The target is the epoxyqueuosine reductase QueH from Synergistales.

Target sequence: MSGGKLLLHICCAPDATIPWPALLEEGYDAAGYFYGGNVQPREEYERRAAALRTLAEKERGEVFFAPYDAKAWFDAVRGLEDEPERGRRCAKCFALQLEAAAEYGAANGFTHLCTTLTISPHKDVGLINGIGARTAAAHGLVWLERVWRKNDGFRRSVVRSKELGLYRQNYCGCAFSSNGAALRNRDDRRG

Starting minibinder sequence: MRELIRFIKFLLRNAETEEEKRLARVIKRTFRNALRHWGFDPDNEADYANADFDIDDFAQFLYYYLGFIVGDEELAEQAYDFVQKILAKFEAQ

Computed backbone of the complex, before any changes:
Amino acid sequence: MSGGKLLLHICCAPDATIPWPALLEEGYDAAGYFYGGNVQPREEYERRAAALRTLAEKERGEVFFAPYDAKAWFDAVRGLEDEPERGRRCAKCFALQLEAAAEYGAANGFTHLCTTLTISPHKDVGLINGIGARTAAAHGLVWLERVWRKNDGFRRSVVRSKELGLYRQNYCGCAFSSNGAALRNRDDRRG
Amino acid sequence: MRELIRFIKFLLRNAETEEEKRLARVIKRTFRNALRHWGFDPDNEADYANADFDIDDFAQFLYYYLGFIVGDEELAEQAYDFVQKILAKFEAQ
């Protein structure tokens, strides 16, 4: 009947459009989990939360939300404000999100943990899966390792998100993120 | 990564029309930016030659970068389609 009770950590609704149905098709009893504390300002958090509720309705799935606590996130990344993208701040951010998901999963009868984070073309999937495996193991959960951007995964998520009318953000979410301007500016400076 | 490097060189050699040559230049520039984003010096092949990134990783980055960072969805689709066209040739050899 089921491949296990799986908690899917969701960073934003568009990124879940491919993993969530895929996990259900694989036989998992998959529910979503949104940490949100890494998203600022609160208005952006609310936009992402609303999009995720829309996706859950369309997929007829359950989604659970951590209480929004940006202060806890800021406290945890104190001293890392000037780190580059993909550096120590992002690693800490992934760890905080996955720890929250693992705690919730273990307390609520889940057996498996997975994340949507690996669909992103600009994130370090090895780092994410490494953090996930350690975190899940510490909480007695089975880490389901996936690299969701493979097999055209990111492009498919963009297409599906447009079909569903989902809000898609233009930055990682945190106040310290270098959004797309920095990536474009580096390329524009080369001779 | 070595396969990706070979693919980029193959793509540059196989751009025939003026539009394909324009797309090839955009793709080459985006590859250099992907390397920077992934933490490498694009002018030092030894820095990135053994990294664990493949053609699919780059294709997804290219689509993301052109569509969302540059903000040009038409260019993103054109460049992605050209990558797929050339990839078919690359895999057939």

All structures and binding outcomes described here come from computation, and none has been measured.

The first design makes the substitution Q60->W in helix 3 of the binder, and computed binding goes down sharply. The glutamine lies against target P121 and D152, and hydrogen bonds to D152 and to the backbone of F154 and R155. With tryptophan, the binder cannot be placed reliably on the target. A bulky indole probably neither fits this site nor replaces an amide that can both donate and accept hydrogen bonds. The starting sequence remains the working design.

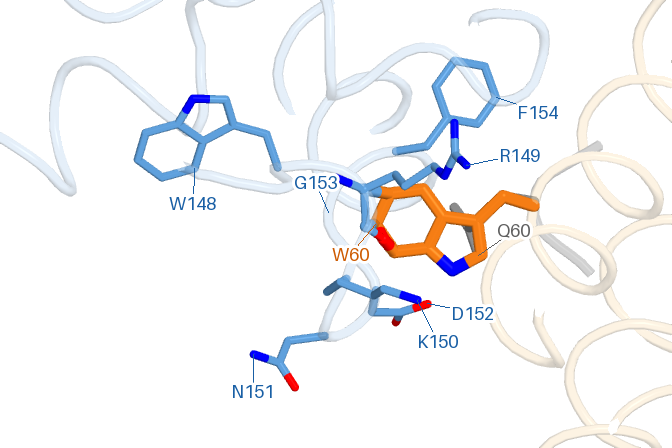
Q60->W beside target residues W148 to F154, with the old side chain in gray, the new one in orange and the target's residues in blue. Only one of the repeated predictions is pictured each time, with dashes for its possible hydrogen bonds; the text follows the consensus of the predictions, so the two can differ.

With Y80->E in helix 4, predicted binding is much weaker. The tyrosine hydrogen bonds to target D152 and rests against both D152 and R155, whereas the glutamate variant has no dependable binding mode. Repulsion from D152 plausibly outweighs any attraction to R155, and the substitution is dropped.

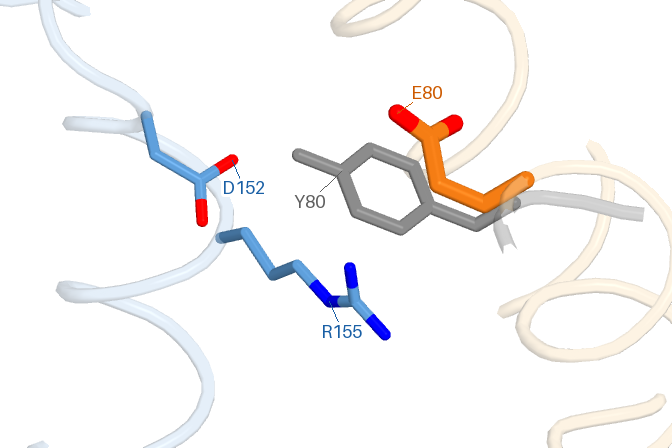
Y80->E with target D152 and R155.

At the same position, Y80->M is predicted to bind better, and it enters the working design. Methionine gives up the hydrogen bond to target D152 but stays against R155. That bond is therefore dispensable, and a flexible, neutral side chain may settle along the arginine more easily than tyrosine, without bringing a negative charge near D152.

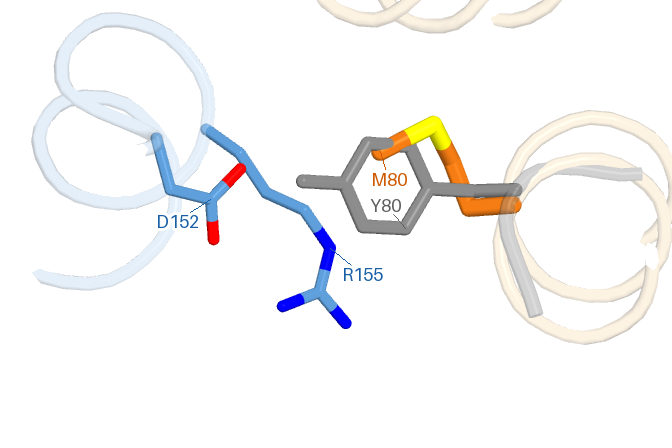
Y80->M with target D152 and R155.

Y63->Q, in helix 3, causes a large decrease in predicted affinity. The tyrosine covers target F154, R155 and V158, and without it no trustworthy complex emerges. Glutamine is probably too small and polar for the largely nonpolar face of this target helix, so Y63 stays.

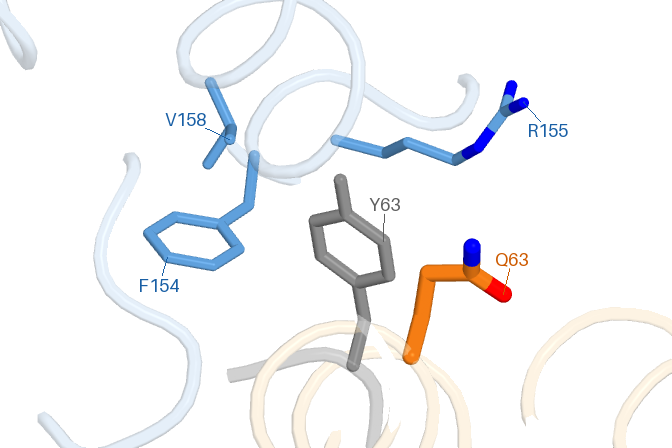
Y63->Q facing target F154, R155 and V158.

In helix 2, R29->P is predicted to be harmful and is not kept. R29 pairs with target D187 in the starting complex, but it has no lasting contact in the working design, and neither does proline. The cost may arise within the binder, since proline lacks the backbone amide hydrogen that sustains a helix.

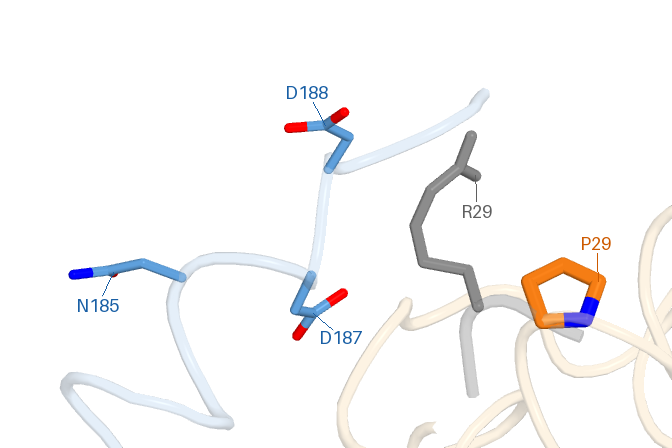
R29->P near target N185, D187 and D188.

Shortening a side chain of helix 3 by I69->V leaves computed binding about the same. Although I69 touches target G180, L183 and R184 in the starting complex, neither it nor valine engages the target consistently in the present background. The lost carbon appears to matter little, and the working design keeps isoleucine.

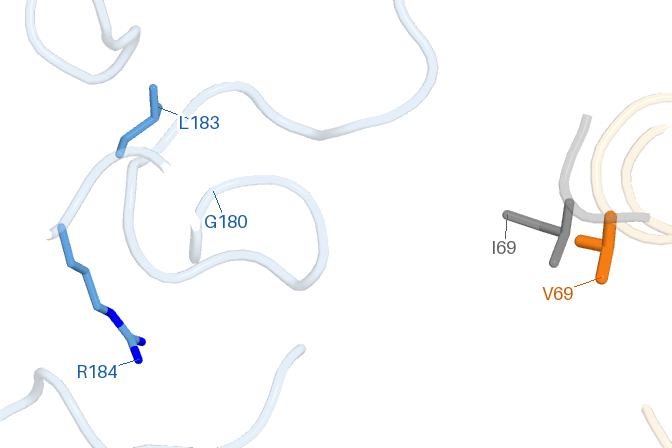
I69->V near target G180, L183 and R184.

The design carrying Y64->L, also in helix 3, is predicted to bind much worse. Tyrosine meets target P121, H122 and F154, while leucine holds P121 and F154 but loses H122. This suggests that hydrophobicity alone is insufficient and that a broad aromatic face is needed to span the patch. Y64 is retained.

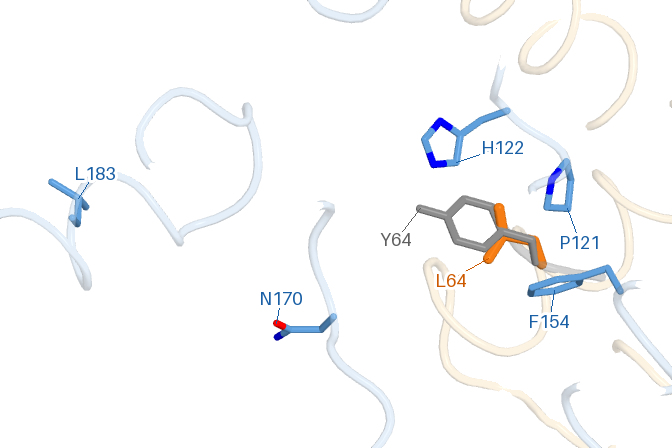
Y64->L among target residues including P121, H122 and F154.

Next door, Y65->V makes little difference to predicted affinity and is not adopted. The tyrosine has no regular partner, whereas valine touches target L183. Elsewhere, binder W38 gains contact with target R86 and binder D57 with target R149, but binder H37 loses its contacts with target R86 and H122, including a hydrogen bond to the H122 backbone. These gains and losses may cancel.

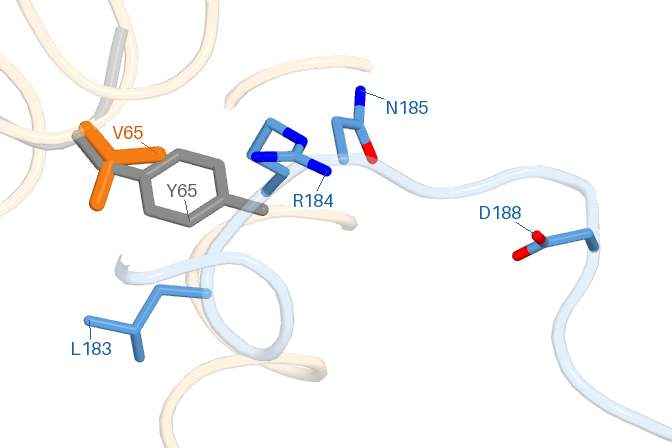
Y65->V near target L183, R184, N185 and D188.

When helix 2 receives W38->F, computed binding goes up. Tryptophan only grazes target R86 and P121, while phenylalanine settles against H122. The smaller ring seems to fit this target loop more closely, and F38 joins M80 in the working design.

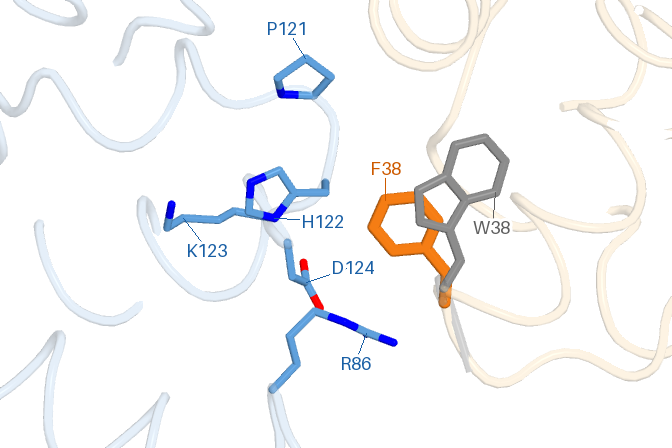
W38->F with target R86 and P121 to D124.

Predicted affinity decreases with D56->N in helix 3. The aspartate makes only marginal contact with target K150 and N151. Asparagine lies against K150 and hydrogen bonds to the backbone of target R149 and D152, and the binder shifts on the target. The new bonds may not repay that displacement or the loss of a negative charge beside a basic loop. D56 stays.

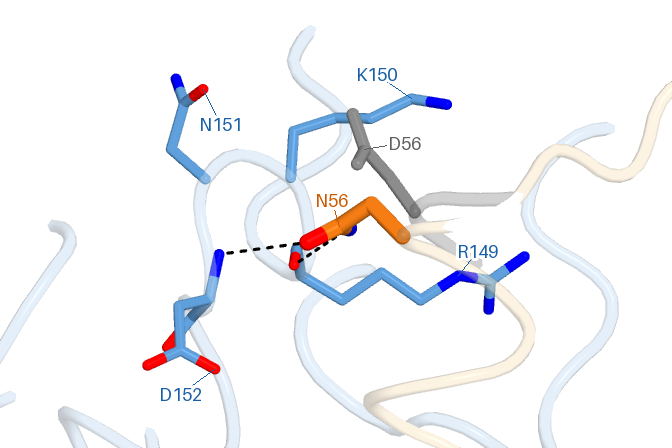
D56->N beside target R149, K150, N151 and D152.

F53->I, in the binder loop before helix 3, weakens predicted binding and is set aside. Phenylalanine just brushes target R149, and isoleucine has no persistent contact. Farther away, binder D81 gains a salt bridge to target R155 while binder F38 comes off target H122. The effect may thus be indirect, with F53 helping to set how the helices meet the target.

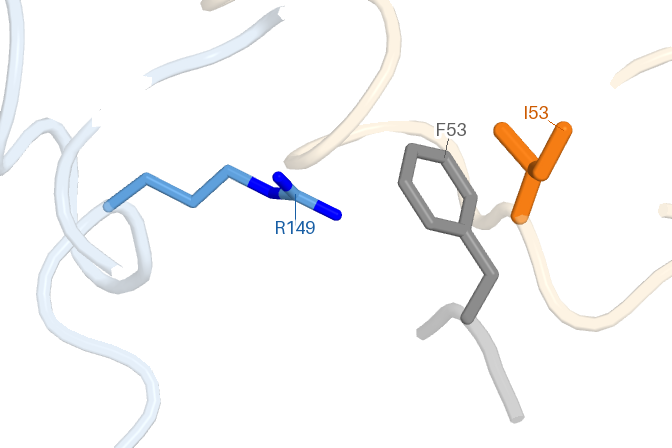
F53->I with target R149.

The combination F53->A/D57->E/E77->R, spanning that loop and helices 3 and 4, is predicted to be very harmful. Alanine loses the light touch on target R149, and E57 preserves the salt bridges that D57 makes with target R149 and K150. R77 loses the salt bridge from E77 to target R155. Reversing a charge opposite an arginine is a likely cost, but the three effects cannot be separated, and none of the substitutions is kept.

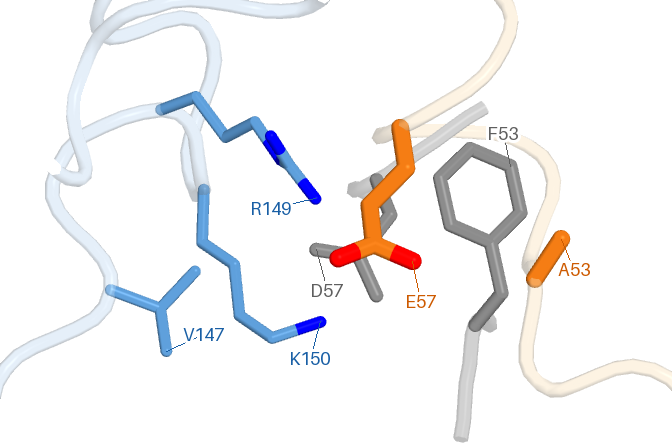
D57->E and F53->A with target V147, R149 and K150.

With N33->R/Y64->W/M80->H, in helices 2, 3 and 4 respectively, predicted binding is stronger, and all three pass into the working design. Binder position 33 has no stable contact before or after. W64 covers target P121, H122 and F154 as tyrosine does, but with a larger ring system. M80 by now only skims target D152 and R155, whereas H80 hydrogen bonds to D152 and lies against R155. Either the broader aromatic surface or the restored hydrogen bond could contribute, although no substitution is tested alone.

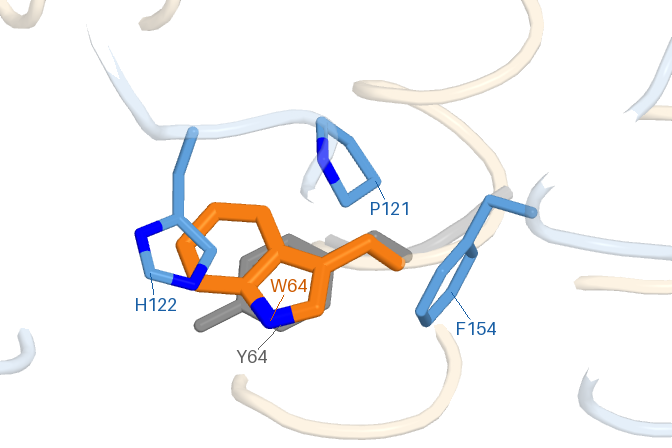
Y64->W against target P121, H122 and F154.

Computed binding goes down steeply for W64->T/F68->I/I69->M, all in helix 3. In the working design, W64 covers target P121, H122 and F154, F68 sits on target F154, V158 and R168, and I69 lightly touches target R186. The variant yields no reliable complex and is discarded. Losing the ring at position 64 would fit the result with leucine, but the other two substitutions may share the cost.

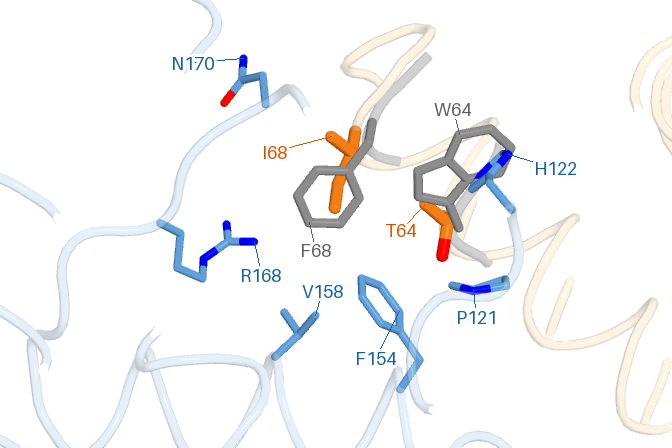
F68->I and W64->T with target residues including P121, H122, F154, V158 and R168.

K28->R, in helix 2, is predicted to be harmless but brings no gain. Neither side chain holds on to the target and both are positive, which probably explains the lack of effect. The working design keeps lysine.

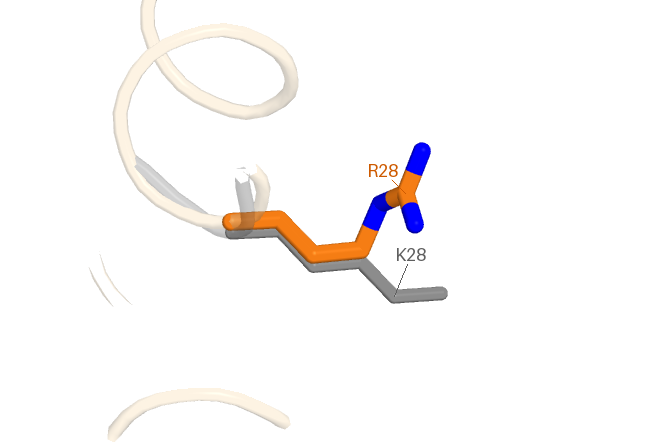
K28->R, with no target residue near enough to be drawn.

The reversion F38->W in helix 2 is predicted to bind worse. Tryptophan loses the contact that phenylalanine makes with target H122, and binder F61 also comes away from target P121 and H122. In agreement with the earlier comparison at this position, the larger ring seems to disturb the fit around this loop. F38 is retained.

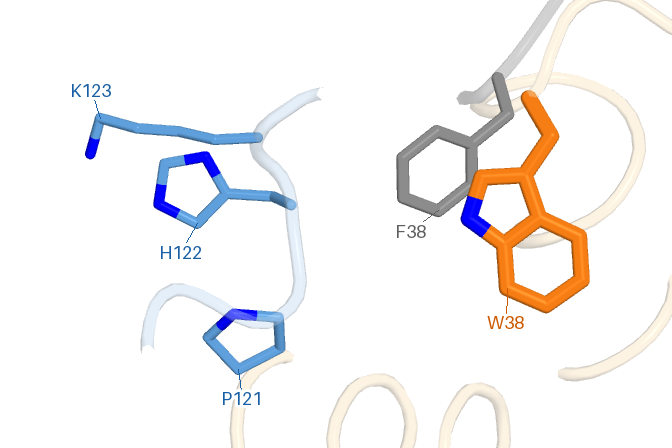
F38->W beside target P121, H122 and K123.

After F68->D/I69->V/V70->L in helix 3, predicted affinity is essentially unchanged. D68 exchanges the ring's contacts with target F154, V158 and R168 for a salt bridge to R168. V69 lacks the faint contact of I69 with target R186, and L70 lacks the hydrogen bond from the V70 backbone to target R184. The new charge pair may offset these losses, though the individual effects are unresolved. The substitutions are not carried forward.

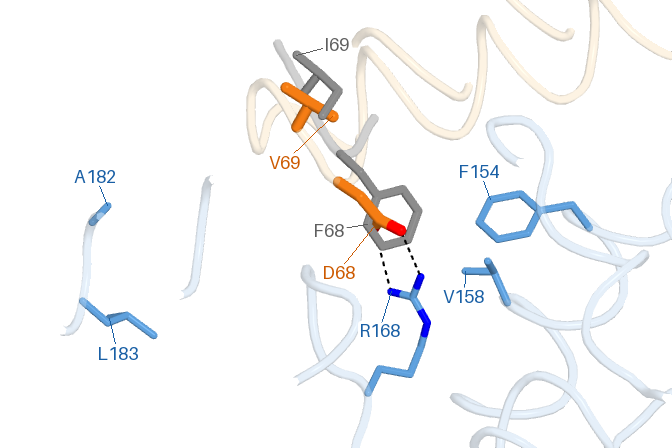
F68->D and I69->V with target F154, V158, R168, A182 and L183.

The best design overall differs from the start by N33->R/W38->F/Y64->W/Y80->H. It is predicted to bind much better than the starting sequence, and its interface is modelled with confidence.

Final sequence: MRELIRFIKFLLRNAETEEEKRLARVIKRTFRRALRHFGFDPDNEADYANADFDIDDFAQFLYWYLGFIVGDEELAEQAHDFVQKILAKFEAQ

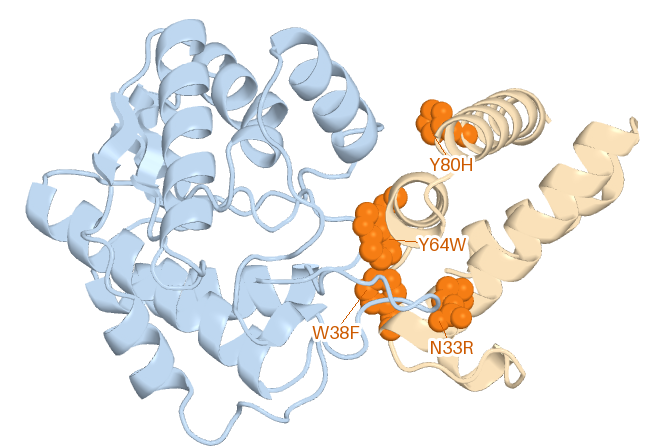
The whole final complex, with the target in pale blue, the binder in pale orange and the side chains that differ from the start as orange spheres.

The predictions favor a binder whose helix 3 spans the target's P121 and H122 loop and the helix bearing F154, R155 and V158. At its center, binder Q60 supplies an amide for target D152 and the nearby backbone, while Y63 and a large aromatic residue at position 64 cover the adjacent nonpolar surface. Binder H37, F38 and F61 gather around target H122, with phenylalanine preferred to tryptophan at position 38. At binder position 80, methionine is favored over tyrosine, and histidine belongs to the best combination.

Around this center, the favored design meets basic target residues with acidic ones: binder D54 pairs with target K150, D57 with R149 and K150, E73 with K162, and E77 with R155. Binder positions 28, 65 and 69 tolerate the single substitutions tried, and position 68 accepts aspartate in one combination. The predictions disfavor tryptophan at 60, loss of the rings at 53, 63 or 64, glutamate at 80, asparagine in place of D56, and proline within helix 2. A positive charge at 77 is probably also best avoided, although it is tested only alongside other substitutions.